Designing a minibinder against a Bacillota glutaredoxin domain

The surface this binder covers is mostly loops, with a few helical positions, and it mixes aromatic, aliphatic and acidic side chains. It belongs to a glutaredoxin domain-containing protein from Bacillota, and the binder is a helical miniprotein of 83 residues. All structures here are computed, and every verdict on binding is a prediction drawn from them, with nothing measured.

Target sequence: MVKVYSVPNCPWCDKVKKYLKLKNVAYEEFNVEDDDDARNELYKISGDQIVPLTTIDGKAYVISFDKAKLDALLNL

Starting binder: SLSEEQREKLRKIAREKFDIEEEDIDLFVDFVYHKFKERAGLDPDEVIEYLRALYRFPKKFLEREFRKYLEAVRSGKIPPLNN

A model of the two together, with the target as the first chain:
């Protein structure tokens, strides 16, 4: 399951979600503003607290919106 | 790089949203721009928009990382970032 770490009112988060929907990729969203466990996981994955972060397994990830990197991560 | 207009917008954000001493504001602007450019590939206008949109996240994290950077610069371990 693809995981997207995000916050509300985040245009880059919206870009990622719109792109995943366009590509028919199911994803689970984690709101790092309201969920301390999600925020801790974001930091463990990336060493930062920058959103959006997109990952499948927490090892490879994409920060912000980067179409080429998202395609590589998701095998698109 | 940052234009003077873009730099002034980042200074305003730094003053409004972060606990940064006035004397350190320009160093913080260079630090935070460099971080988002390197970590997320954002251009100057995108960094401004990103930081304006975020309520308090990741305020505490960025302040802590900046203080480490500031200490390293002032002790002579690294040169200041330029943008």
């Amino acid at each position: 399951m693809v995981k997207v770490y995000s916050v509300p009112n985040c245009p880059w988060c919206d870009k990622v979600k719109k792109y995943l929907k366009l590509k028919n990729v199911a994803y689970e969203e984690f709101n790092v503003e309201d969920d301390d466990d999600a925020r801790n996981e974001l930091y463990k994955i990336s060493g930062d607290q920058i959103v959006p972060l997109t990952t499948i397994d927490g090892k490879a990830y994409v920060i912000s919106f980067d179409k080429a990197k998202l395609d590589a991560l998701l095998n698109l | 790089s940052l234009s003077e207009e873009q730099r002034e917008k980042l200074r305003k954000i730094a003053r409004e949203k972060f606990d940064i001493e006035e004397e350190d504001i320009d160093l913080f602007v260079d630090f935070v721009y460099h971080k988002f450019k390197e970590r997320a590939g954002l251009d100057p206008d995108e960094v401004i928009e990103y930081l304006r949109a975020l309520y308090r996240f990741p305020k505490k994290f960025l302040e802590r990382e900046f203080r480490k950077y500031l200490e390293a610069v002032r002790s002579g371990k690294i040169p200041p970032l330029n943008n």

On the binder's second helix, K35 and R39 form salt bridges with target D48, while F36 and R39 lie against target I50. Binder L42, in a loop, joins E46, E49 and Y50 of the third helix around target W12. Further along, binder F57 and F61 both meet target Q49. Each variant is built on the best design so far, called the template, and all substitutions are in the binder.

Together, L54R, F57L and P58I render the binder less sticky toward the target in the prediction. Binder F57 rests against target V32, R39, L42 and Q49, while its third-helix neighbours L54 and P58 only graze the target. The variant cannot be placed reliably, so losing the ring and adding a charge near target V7 are only plausible causes.

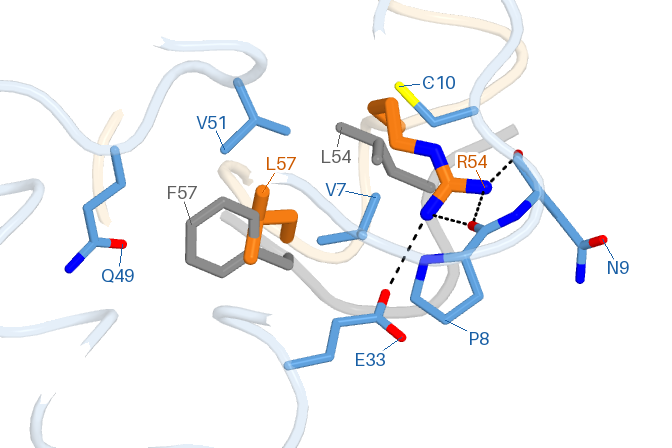
F57L and L54R near target V7, E33, Q49 and V51, with old side chains gray, new ones orange and target residues blue. Dashes in these pictures mark polar contacts in a single prediction; only those that persist from model to model count as bonds in the text.

With E46A and E49R, the binder is expected to bind less avidly. Both glutamates lie against target W12 in the template. No dependable complex emerges, but shortening one and reversing the other's charge may disturb the seat for that indole ring.

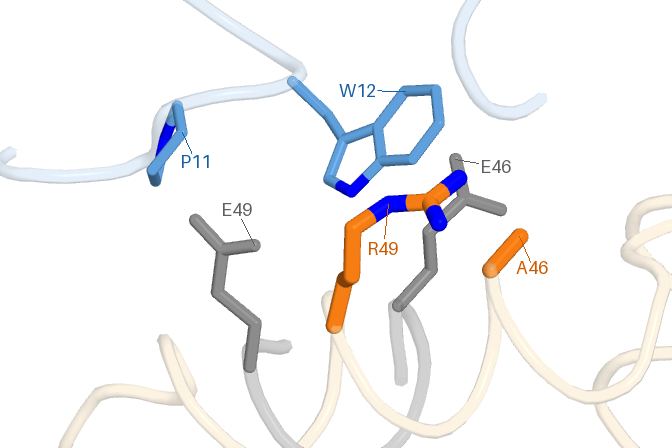
E46A and E49R beside target P11 and W12.

If E46D, P58D and F61L are introduced, predicted binding stays about the same, and the template is kept. Binder D46 still meets target W12, but L61 retains only target Q49, giving up Y43 and D48. Binder D58 and E65 sit near the like-charged target D48, and binder Y50 loses its hydrogen bond to the target V51 backbone. A new contact between binder F57 and target V7 may partly compensate.

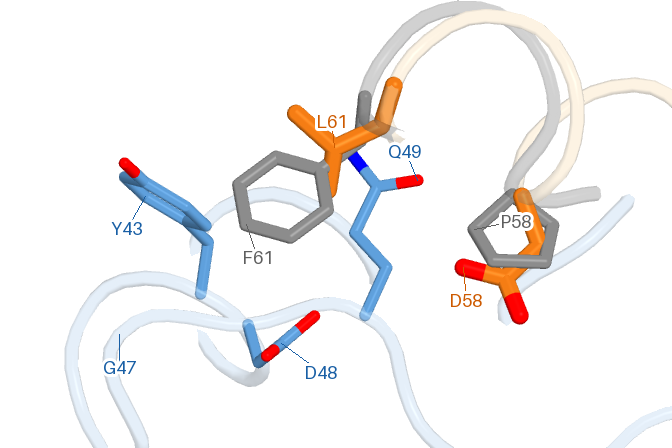
F61L and P58D near target Y43, D48 and Q49.

Compared with the template, F36Y, Y50F and F61V produce looser predicted binding. They add a hydroxyl beside target I50, remove the one that presumably bonds to target V51, and shrink the side chain facing target Y43. Any of these could matter, and the variant has no trustworthy pose to distinguish them.

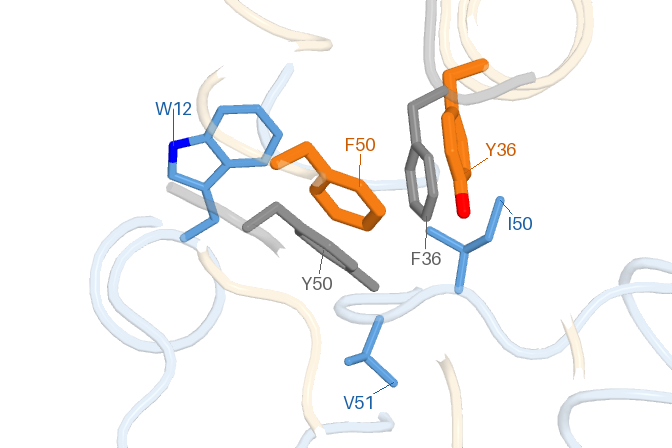
Y50F and F36Y with target W12, I50 and V51.

For E5K and L42F, the predicted outcome is a gain of affinity, and both enter the template. Binder F42 keeps leucine's contact with target W12 and also reaches target S64, although binder E46 eases away from W12. Position 5, on the first helix, makes no lasting contact, so the broader aromatic surface in the loop is the likelier, though unproven, contributor.

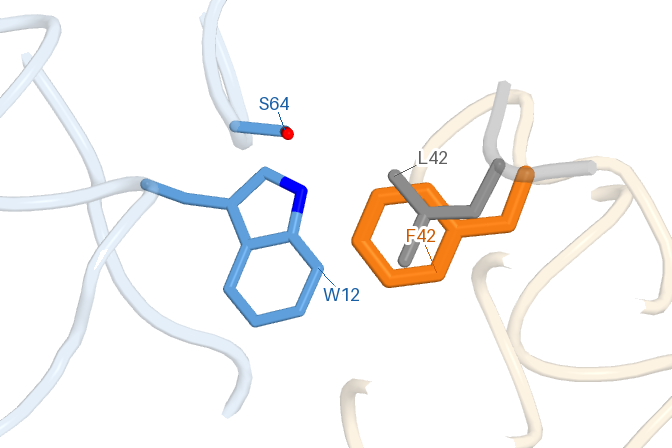
L42F beside target W12 and S64.

F42W and F61Y render the modelled binder far less sticky, leaving its placement uncertain. Both preserve aromatic character, but tryptophan may be too bulky between target W12 and S64, and the added hydroxyl may fit poorly among target Y43, D48 and Q49.

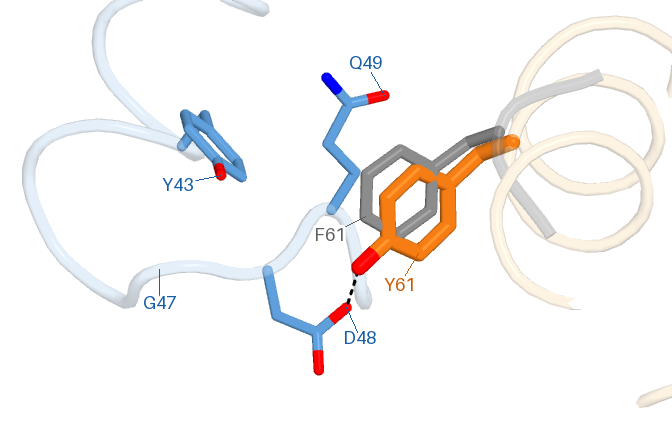
F61Y near target Y43, D48 and Q49.

With R39G and F61Q, the prediction is much less avid binding, with no settled pose. Binder R39 hydrogen-bonds to the target S46 backbone, pairs with target D48 and leans on target I50. Glycine offers no side chain for this and may loosen the helix, while glutamine replaces a packing ring with a polar group.

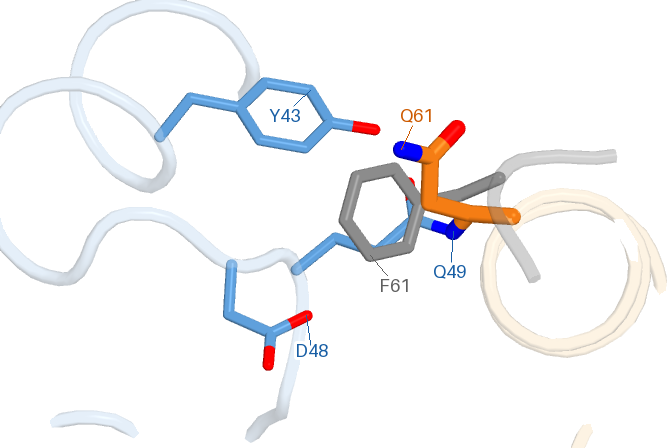
F61Q near target Y43, D48 and Q49.

If Y50S, A53F and R56H are introduced on the third helix, binding is expected to weaken greatly. In the template, A53 has no consistent partner and R56 only brushes target E33. Serine is probably too short to cover target W12 and reach the V51 backbone as tyrosine does, though without a reliable structure, crowding by binder F53 also remains possible.

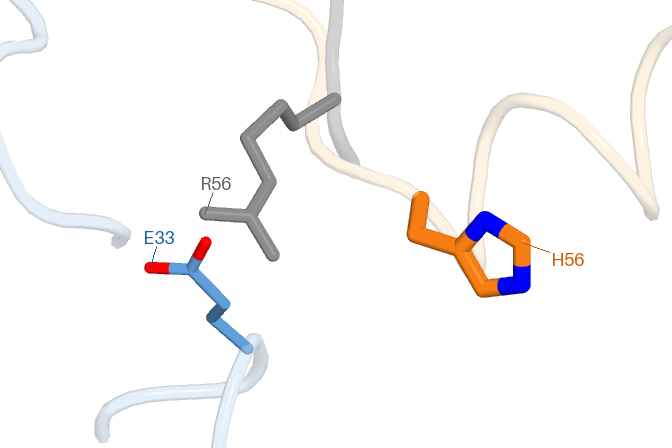
R56H beside target E33.

Relative to the template, F57V and F61N produce far looser computed binding. Binder F57 here spans target V7, V32, E33, R39 and Q49, with F61 covering the adjoining patch. The new contacts cannot be assigned, but two smaller side chains would probably leave much of this surface bare.

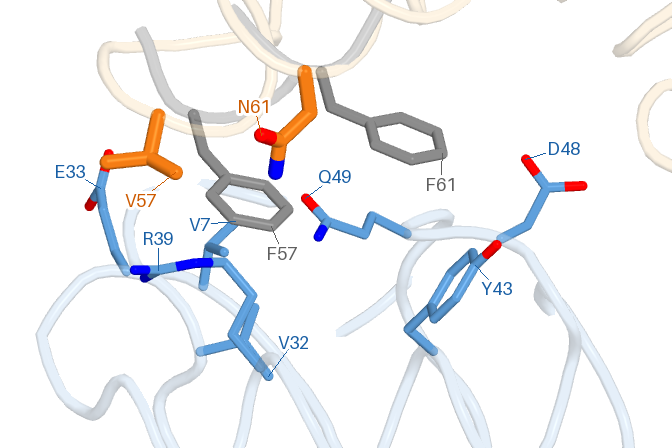
F57V and F61N laid onto the earlier design's pose, with target V7, V32, Y43 and Q49.

For F36V and F57Q, the prediction is a large loss of affinity and no convincing complex. Valine offers target I50 less surface and suits a helix poorly, while glutamine puts an amide beside target V7 and V32. Every variant replacing binder F57 has fallen behind, although none changes it alone.

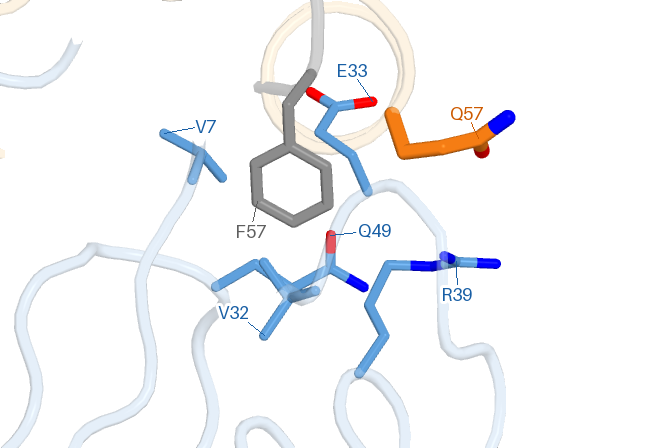
F57Q among target V7, V32, E33, R39 and Q49.

D43S and R64M render the binder stickier in the model, and both are carried forward. Neither the loop position 43 nor the third-helix position 64 holds a steady target contact, before or after. Elsewhere, binder A53 and L54 now meet target W12, and F57 reaches target V51, which suggests an indirect improvement in how the helix sits.

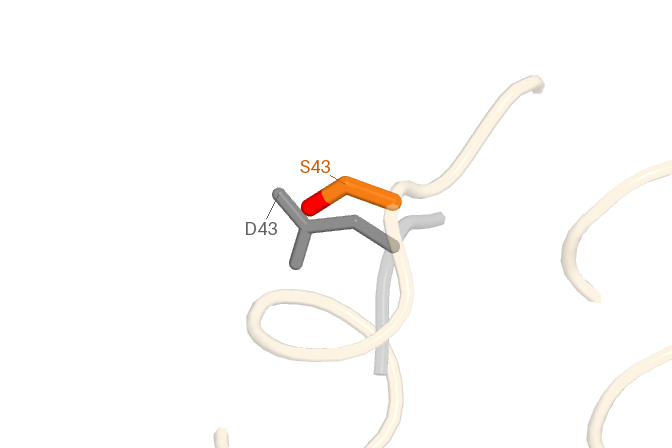
D43S, with no target residue close enough to draw.

With S1G and I78V, the binder may well bind less avidly, according to the prediction. Both are loop positions without lasting target contacts. Binder A53 slips off target W12, but the contacts do not explain how these substitutions would cause that.

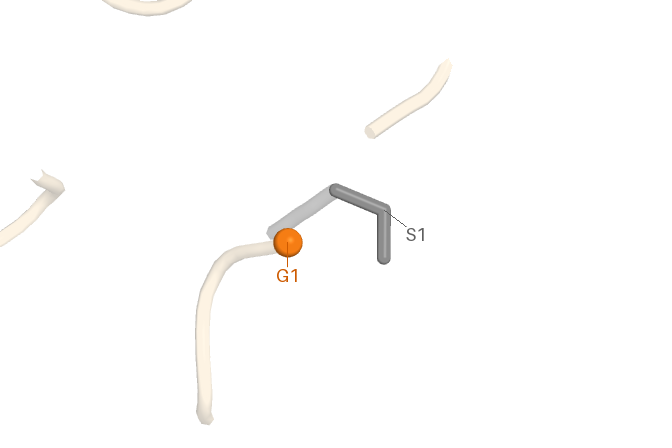
S1G, with no target residue near enough to show.

If E49D and Y50P are introduced, predicted binding weakens sharply and the pose becomes unreliable. Both original residues lie against target W12. Proline removes the tyrosine ring and its hydrogen bond to target V51, and probably distorts the third helix too.

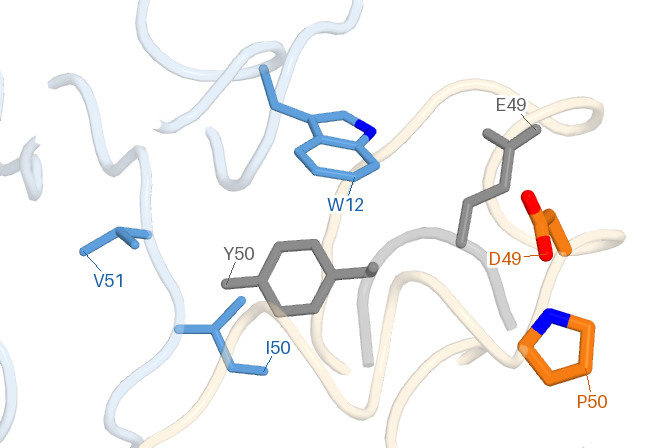
Y50P and E49D laid onto the earlier design's pose, with target W12, I50 and V51.

Set against the template, R39Y and P58S produce much looser modelled binding. Binder R39 by now engages target Y61 and I63 as well as S46, D48 and I50. Tyrosine merely rests against D48, with the salt bridge and hydrogen bonds gone, which probably explains much of the drop. Binder S58 also loses proline's faint touch on target Q49, and F57 leaves target L42, although Y50 gains target I50.

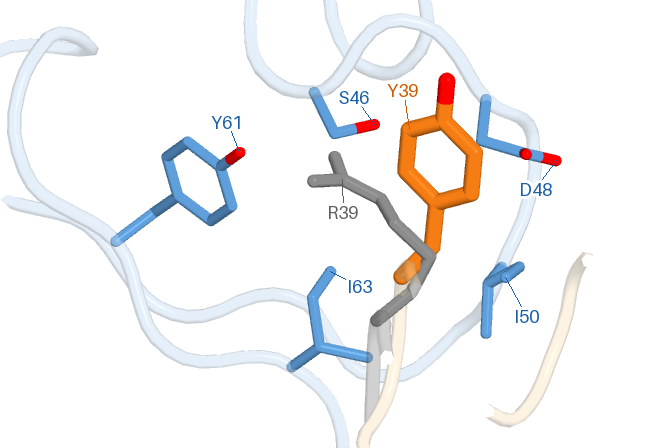
R39Y among target S46, D48, I50, Y61 and I63.

For S1G, I48V and P58I, the predicted outcome is a gain of affinity, and all three join the template. Where proline only skims target Q49, binder I58 settles against target I50. Binder F57 gains target E33 but loses target L42, and A53 leaves target W12. Binder positions 1 and 48 have no steady partners, so added hydrophobic packing and a helix relieved of proline make a reasonable, unisolated explanation. P58I also appears in the losing variant with L54R and F57L, so its company evidently matters.

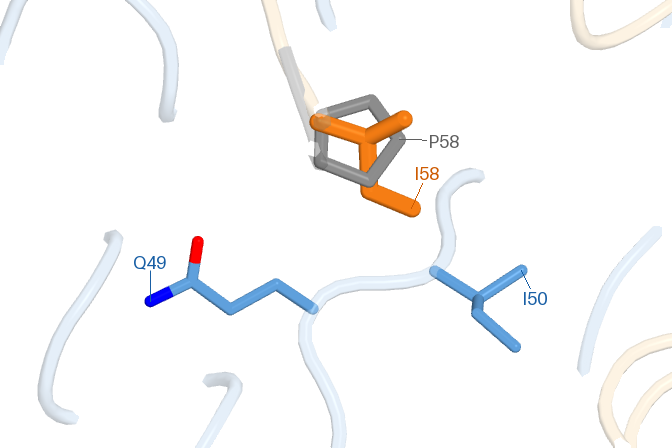
P58I beside target Q49 and I50.

F36L and I78V render the binder no more or less sticky in the prediction, so the template stands. Binder L36 still covers target I50, although I58 loses that contact, and V78 has no regular partner. An aromatic ring therefore seems dispensable at position 36.

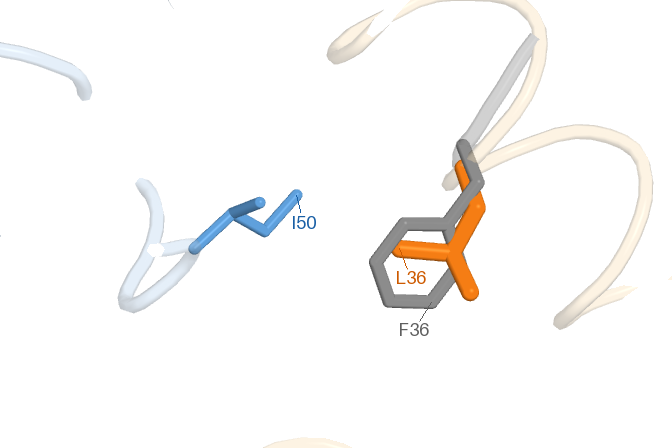
F36L beside target I50.

With R39K, F42L and E46D, the binder is expected to bind less avidly. Lysine preserves the links to target S46, D48 and I50 but loses target Y61 and I63, perhaps because it lacks arginine's broad guanidinium group. Binder L42 only grazes target W12 and S64, and D46 stays as marginal as the glutamate. Binder Y50 gains target I50, apparently too little to compensate.

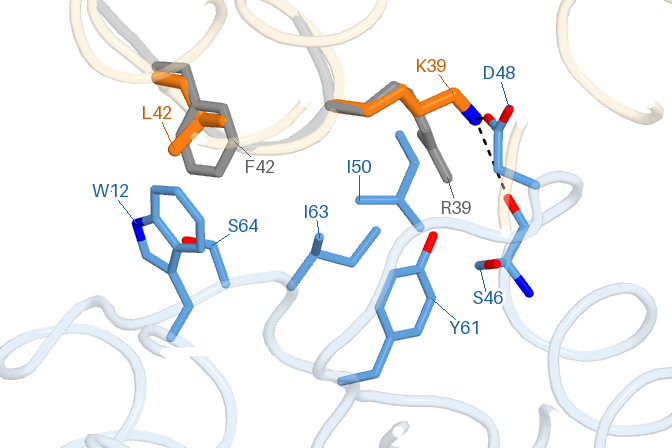
R39K and F42L with target W12, D48, Y61, I63 and S64.

The best design overall carries S1G, E5K, L42F, D43S, I48V, P58I and R64M. Its predicted binding is far better than the starting binder's, and its interface is modelled with confidence.

Final binder: GLSEKQREKLRKIAREKFDIEEEDIDLFVDFVYHKFKERAGFSPDEVVEYLRALYRFIKKFLEMEFRKYLEAVRSGKIPPLNN

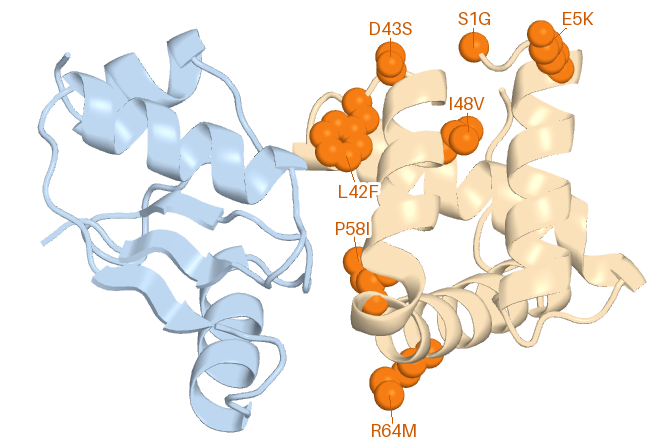
The final complex, with the target pale blue, the binder pale orange and side chains that differ from the start as orange spheres.

The predictions favor a binder that grips the target loop from D48 to V51 and covers the patches on either side. At the loop, that means arginine at binder position 39 for its salt bridge and hydrogen bonds, lysine at 35 facing target D48, and hydrophobic side chains against target I50: phenylalanine or leucine at 36 and isoleucine at 58. Around target W12 they favor binder F42, E49 and Y50, the tyrosine also bonding to the target V51 backbone, with binder L54 against target C10. Phenylalanines at binder 57 and 61 cover the patches around target V32 and Y43, and leucine is tolerated at 61 in one combination.

Because the substitutions come in groups, the cautions are inferences. The predictions argue against replacing binder R39, Y50 or F57, putting polar side chains at 61, enlarging 42 to tryptophan, or introducing proline into the third helix.